Biochemist: The target is a nitrogen assimilation regulatory protein from Fundidesulfovibrio, possibly just one domain: MATAASNPPTVILADRNRHIRELLAREFAREGYAVKGCGLGREAALLAAAEGDILVVDGELPDMDAGRVVSEVRRVRPGLPVAVYAHEEDEARPCLGQPMVFYVPKRDDPAGLVKAVLEALRARPTGPAG

The starting binder is a nanobody, numbered sequentially along its chain: QVQLVESGGGLVQAGGSLRLSCAASGSISNIYLMGWYRQAPGKQRELVAAILDTGTTYYADSVKGRFTISRDNAKNTVYLQMNSLKPGDTAVYYCNLIQVLGPKASNYWGQGTQVTVSS

The predicted pose of the binder on its target:
């Protein structure tokens, strides 16, 4: 019998900056999360459509707005939690009218950013088992 | 339920070509996306190519210009034509299908087919 406890939850992490992706991935891993990182919004949308328990996306991606990424993912994963991190809430505003979308200020250090994302994840409704 | 059957993998010399096929059967209406992932030993599974029901395609940078994804809707089959193969393309290739029926989305994976590119 496969159990949810033996499969670490997976973060789909989208940030154009490879160094930042690596820092965040290490912090997520310390919290017991597997991370699949990518540098493009199109790639993030495709990955999150197929897998992952949370999508964490930079508000400033080189190929598409975070709002567009969220819209595409919502077509196939309407309940997937999404954290959008940006310098200002206005950059995330196109996404925030949707349930399960959270704004996280970019000014936090990597550990602080991961903590904020995990707090948002913990607050989500009863999990995928039911 | 949907079943995915992959074929076309094998051993090939560098510079050669292979064509992977993935046939979907079962309850196959409303297919949103079909695609290919690959996983080399010791690495995470990565997205290689995808094709949406609209015909829009995506390719990973490492395969652009060499691989072509196509879909035959009448046969519910997706193909990956792999040309100019390199040893770095060696991996197990997995077919993926996402189906959307009303509010429900379902995600299916094939068993994988081995591609080995020798120098």
């Amino acid at each position: 019998m496969a159990t949810a406890a033996s499969n670490p939850p997976t973060v789909i992490l989208a940030d154009r900056n490879r160094h930042i992706r690596e820092l965040l991935a290490r912090e997520f891993a310390r919290e017991g999360y597997a991370v699949k990182g990518c540098g493009l919004g199109r790639e993030a949308a495709l990955l999150a459509a197929a897998e992952g328990d949370i999508l964490v996306v930079d508000g400033e991606l080189p190929d598409m707005d975070a709002g567009r990424v969220v819209s595409e993912v919502r077509r196939v994963r309407p309940g997937l939690p999404v954290a959008v991190y940006a310098h200002e809430e206005d950059e995330a505003r196109p996404c925030l009218g949707q349930p399960m979308v959270f704004y996280v200020p970019k000014r936090d250090d990597p550990a602080g950013l991961v903590k904020a994302v995990l707090e948002a994840l913990r607050a989500r409704p009863t999990g995928p088992a039911g | 339920q949907v079943q995915l059957v992959e074929s076309g993998g094998g051993l090939v010399q560098a510079g050669g070509s292979l064509r992977l096929s993935c046939a979907a059967s079962g309850s196959i209406s409303n297919i949103y996306l079909m695609g290919w992932y690959r996983q080399a030993p010791g690495k995470q599974r990565e997205l290689v190519a995808a094709i949406l029901d609209t015909g829009t395609t995506y390719y990973a940078d490492s395969v652009k210009g060499r691989f072509t994804i196509s879909r035959d809707n009448a046969k519910n089959t997706v193909y990956l034509q792999m040309n100019s193969l390199k040893p770095g393309d060696t991996a197990v290739y997995y077919c993926n299908l996402i189906q959307v029926l009303g509010p429900k989305a379902s995600n299916y994976w094939g068993q994988g087919t081995q591609v080995t590119v020798s120098s």

How does it sit?

Structural biologist: Mainly against target helices. Binder Leu47, Ala50 and Tyr58 gather around target Leu46, while Tyr32 in CDR1 and Ile98, Val100 and Ala105 in CDR3 cover target Val76. Binder Gln44 and Asn107 hydrogen-bond to the backbone of target Val35 and Ala50, respectively. All structures and binding outcomes here are computational estimates, not measurements.

Biochemist: Would a mutant with L52F, T56N and P103A bind better or worse than the start?

Structural biologist: Far worse, by prediction. In CDR2, Leu52 grazes target Leu46 and Thr56 has no lasting partner, while Pro103 in CDR3 brushes target Pro78. The mutant cannot be placed reliably, and those sparse contacts don't reveal which mutation is responsible.

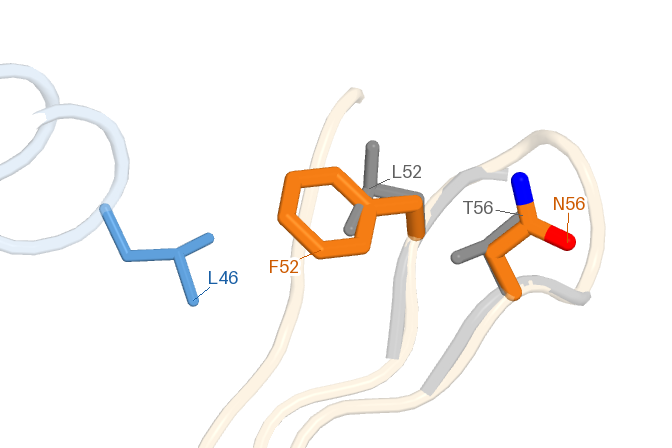
L52F and T56N near target Leu46, overlaid on the earlier pose, with old side chains gray, new ones orange and target residues blue. Only one of the repeated predictions is pictured each time, with dashes for its possible hydrogen bonds; the description keeps to bonds found in a majority of the models.

Biochemist: Does Y58W lose affinity?

Structural biologist: No, it gains predicted affinity and becomes the best design so far. Tyr58 in CDR2 rests against target Arg42 and Leu46; tryptophan lies against target Leu46 and Leu47, where its broader ring plausibly covers more hydrophobic surface. Binder Tyr32 also gains a hydrogen bond to target Glu72.

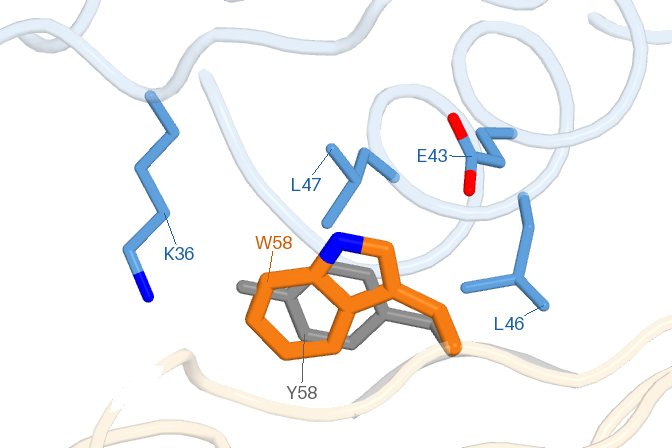
Y58W with target Lys36, Glu43, Leu46 and Leu47, the old binder overlaid on the new pose.

Biochemist: Do Y32V, A50V and I98S together push affinity up or down?

Structural biologist: Sharply down in the prediction, with no dependable binding geometry. Tyr32 and Ile98 both cover target Val76, and binder Ala50 sits against target Leu46. Shrinking the first two could strip away packing, and enlarging the third could crowd it, but these effects can't be separated.

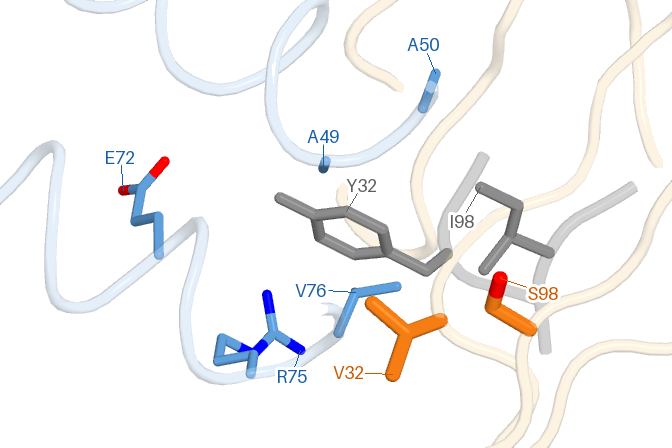
Y32V and I98S with target Ala49, Ala50, Glu72, Arg75 and Val76.

Biochemist: Does V100I improve affinity?

Structural biologist: No, predicted affinity drops steeply. Val100 only skims target Arg75 and Val76, and the longer isoleucine presses against both. That looks favorable, so the contacts don't explain the loss.

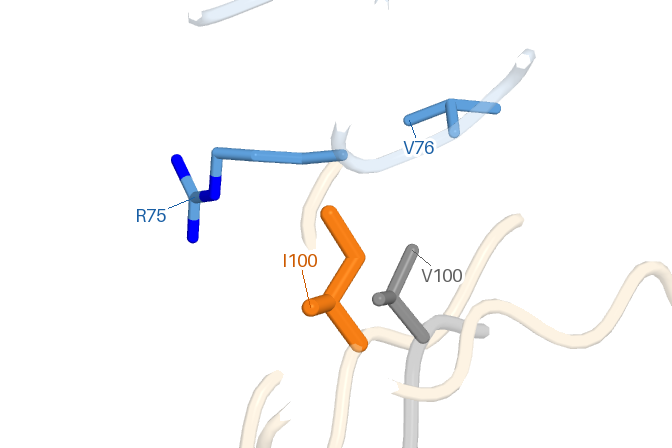
V100I beside target Arg75 and Val76.

Biochemist: Is Q99E a neutral change?

Structural biologist: No, it is predicted to be strongly detrimental. Neither residue at this CDR3 position holds a contact with the target, yet the binder repositions and its Tyr32 loses its packing against target Arg75. Any effect of the added charge seems indirect.

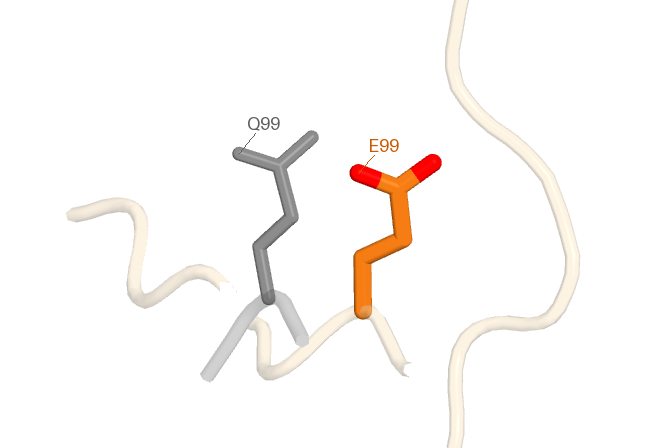
Q99E, with no target residue close enough to draw.

Biochemist: What happens to predicted affinity with L33I, D53E and T56P?

Structural biologist: It falls a long way, and the placement becomes uncertain. In the best design so far, Leu33 in CDR1 lightly touches target Leu46, Ala49 and Ala50, Asp53 brushes target Arg75, and Thr56 leans on target Arg42. Proline might distort CDR2, but it isn't tested alone.

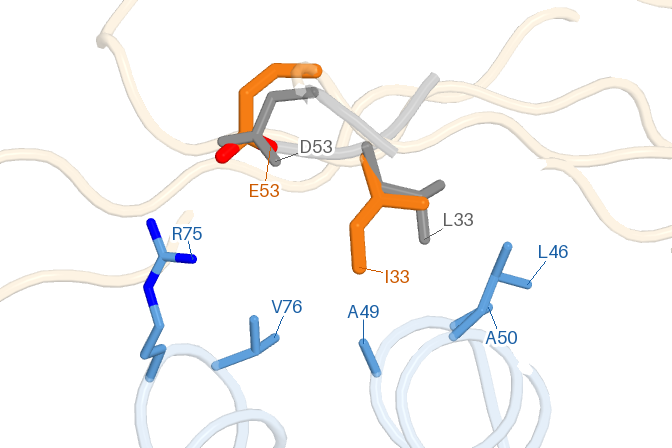
L33I and D53E overlaid on the earlier pose, with target Leu46, Ala49, Ala50, Arg75 and Val76.

Biochemist: Would L52W bind better or worse than the best design so far?

Structural biologist: Much worse, as modelled. Leu52 sits against target Leu46, and with tryptophan no convincing arrangement emerges. The double ring may fit poorly here.

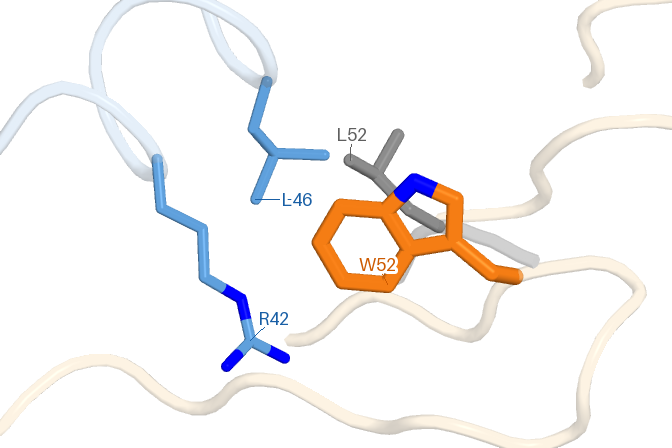
L52W near target Arg42 and Leu46.

Biochemist: Does Y32F lose affinity?

Structural biologist: Yes, a great deal of predicted affinity is lost, along with any reliable pose. Tyr32 lies against target Arg75 and Val76 and hydrogen-bonds to Glu72. Phenylalanine lacks only the hydroxyl, suggesting that group matters here, although the starting design docks without that bond.

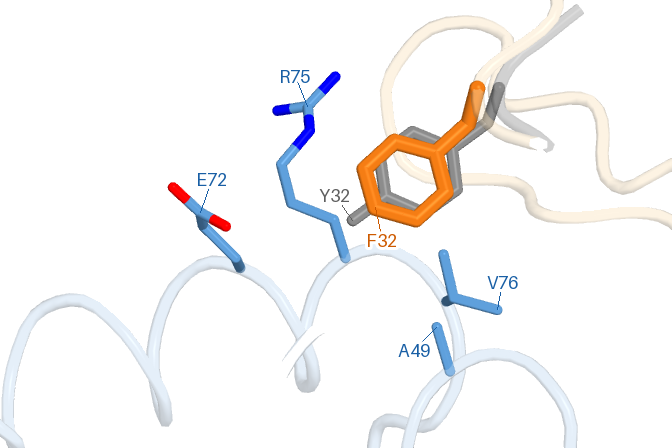
Y32F with target Ala49, Glu72, Arg75 and Val76.

Biochemist: Which way do L33D, L52D and V100T push affinity?

Structural biologist: Far down, by prediction, leaving no trustworthy complex. Both leucines touch target Leu46, and Val100 skims target Arg75 and Val76. Making all three polar or charged probably suits that largely hydrophobic surface poorly, though no single mutation can be blamed.

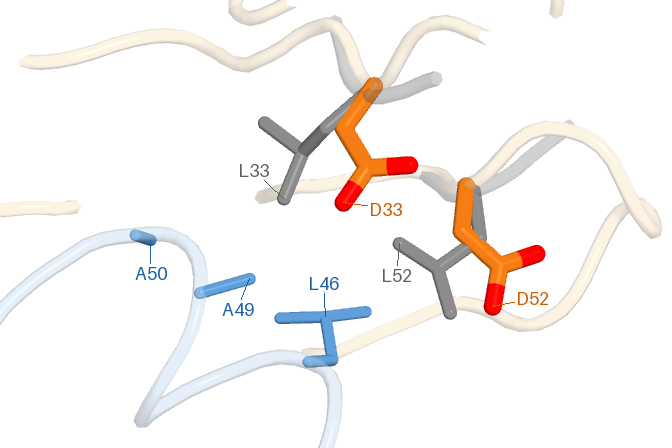
L33D and L52D overlaid on the earlier pose, near target Leu46, Ala49 and Ala50.

Biochemist: Does L52E improve affinity?

Structural biologist: Yes, predicted affinity improves, making this the best design so far. Position 52 trades contact with target Leu46 for a salt bridge to target Arg42, which glutamate seems long enough to reach. The binder also resettles: its Leu33 closes onto target Leu46, and its Gln44 leaves target Asn7 for Lys36 and the Val35 backbone. Binder Tyr37 loses a hydrogen bond to the target Ala50 backbone, and Tyr32 loses its bond to Glu72, so that bond is evidently dispensable in this pose.

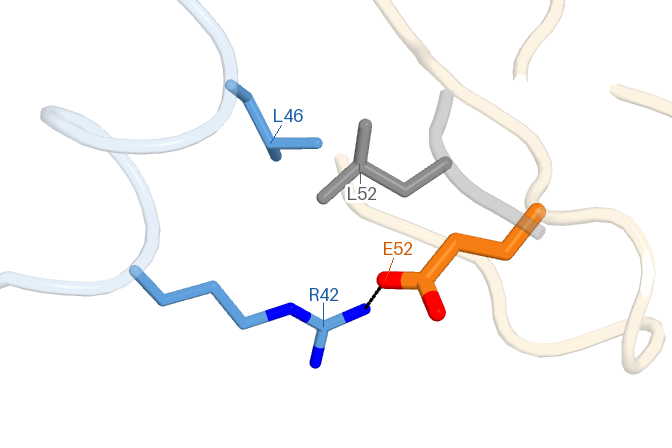
L52E with target Arg42 and Leu46.

Biochemist: With Glu52 in place, is V100I neutral?

Structural biologist: Yes, about neutral in the prediction, so valine stays. Valine grazes target Val76, while isoleucine lies against Arg75 and Val76 to no apparent benefit. The earlier penalty seems to depend on the surrounding design.

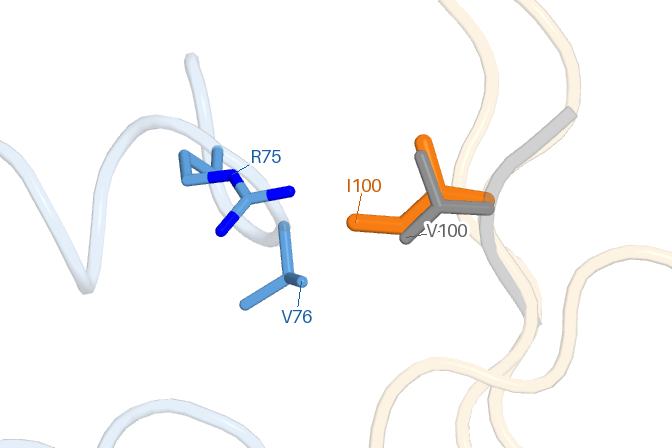
V100I in the Glu52 design, beside target Arg75 and Val76.

Biochemist: How does predicted affinity respond to Q99E on this background?

Structural biologist: It holds steady, and Gln99 is kept. Again neither side chain has a persistent partner on the target. The Glu52 pose may simply be more tolerant.

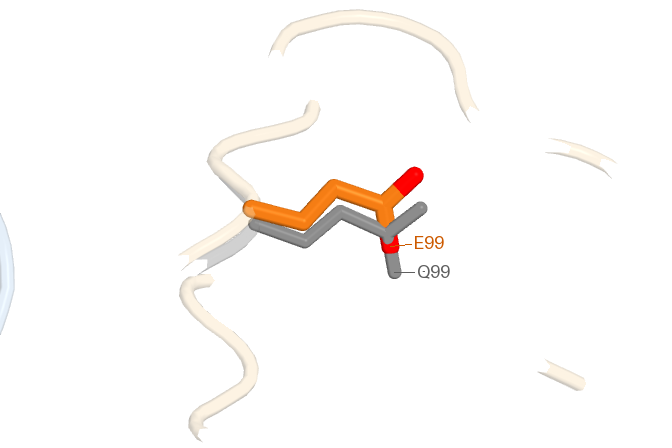
Q99E in the Glu52 design, with no target residue near enough to draw.

Biochemist: Would L33Y, I98L and V100A together bind better or worse?

Structural biologist: Far worse, by prediction, with no well-defined docking. Leu33 rests on target Leu46, Ile98 fits against target Ala49, Ala50 and Val76, and Val100 brushes Val76. A bulkier residue at 33 or different branching at 98 could spoil the fit, but neither is isolated.

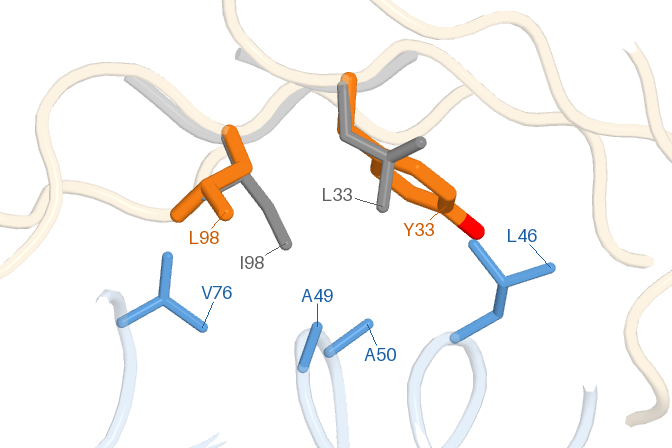
I98L and L33Y overlaid on the earlier pose, with target Leu46, Ala49, Ala50 and Val76.

Biochemist: Does combining E52Y, V100I and A105S lose affinity?

Structural biologist: No, it gains predicted affinity, and all three carry into the best design so far. Tyr52 replaces the salt bridge with a hydrogen bond to target Arg42 and also contacts Leu46, apparently serving both the polar and the hydrophobic neighbor. Ile100 leans on target Arg75. Ser105 keeps alanine's contact with target Val76 and adds a hydrogen bond to its backbone. V100I alone is neutral in the Glu52 design, which points toward the other mutations without dividing the credit.

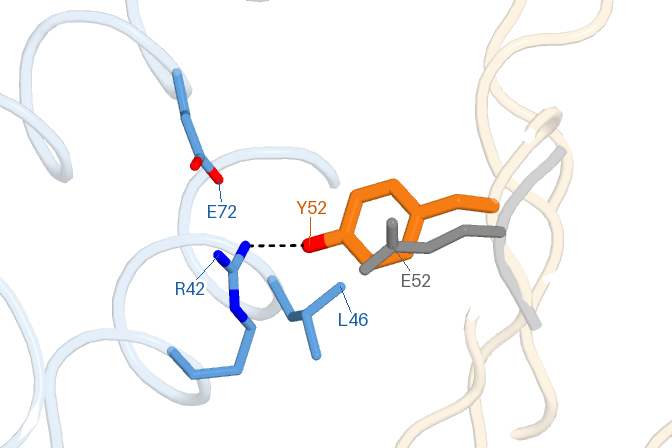
E52Y with target Arg42, Leu46 and Glu72.

Biochemist: Do Y52L, W58Y and N107S move affinity up or down?

Structural biologist: Steeply down, as computed. Leu52 keeps target Leu46 but cannot hydrogen-bond to Arg42. Position 58 goes from covering target Arg42, Glu43 and Leu46 to covering Leu46 and Leu47, and the shorter Ser107 loses the bond to the target Ala50 backbone. The binder moves, its Tyr37 picking up that backbone while Gln44 and Arg45 lose their hold on the target strand at Val35 and Lys36. Any of the mutations could contribute.

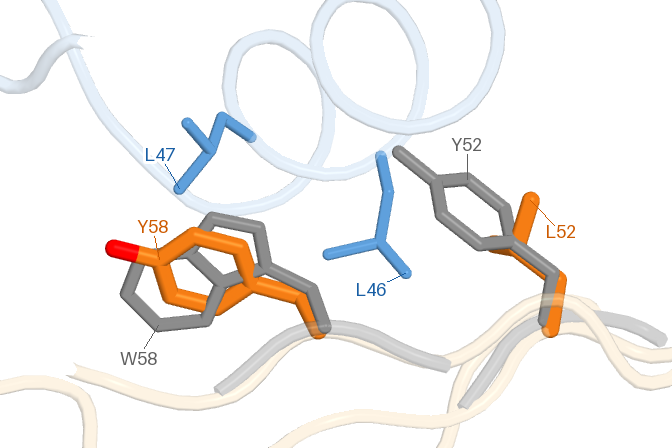
W58Y and Y52L near target Leu46 and Leu47, the old binder overlaid on the new pose.

Biochemist: Which design is best overall?

Structural biologist: The one differing from the start by L52Y, Y58W, V100I and A105S. It is predicted to bind far better than the start, with a confidently modelled interface: QVQLVESGGGLVQAGGSLRLSCAASGSISNIYLMGWYRQAPGKQRELVAAIYDTGTTWYADSVKGRFTISRDNAKNTVYLQMNSLKPGDTAVYYCNLIQILGPKSSNYWGQGTQVTVSS

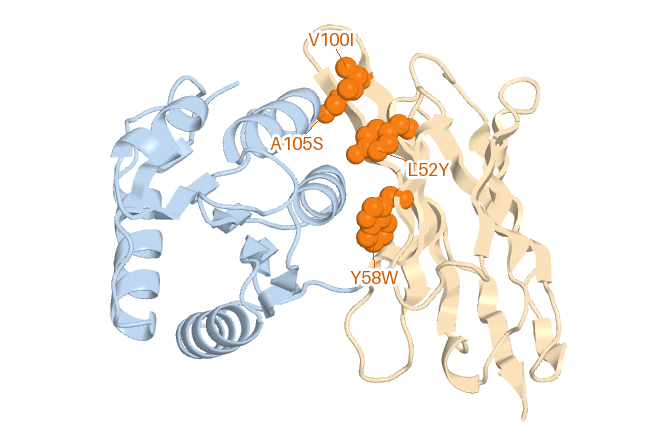
The final complex, target pale blue and binder pale orange, with side chains that differ from the start as orange spheres.

Biochemist: What does this target want from a binder?

Structural biologist: The predictions favor hydrophobic cover for two patches. Target Leu46 is surrounded by binder Leu33, Leu47, Ala50, Tyr52 and Trp58, with tryptophan preferred to tyrosine at 58. The patch around target Ala50, Arg75 and Val76 takes binder Tyr32, Ile98, Ile100 and Trp109, though isoleucine at 100 shows no benefit alone.

They also favor polar partners at the edges. Position 52 does best with a side chain able to reach and bond to target Arg42, such as glutamate or tyrosine. Binder Gln44, Arg45, Ser105 and Asn107 hydrogen-bond to target Val35, Lys36, Val76 and Ala50, respectively.

The predictions argue against tryptophan at 52, phenylalanine at 32, and changing several of the hydrophobic packing residues at once. Glutamate at 99 offers no gain, and a mutation tolerated in one pose may be costly in another.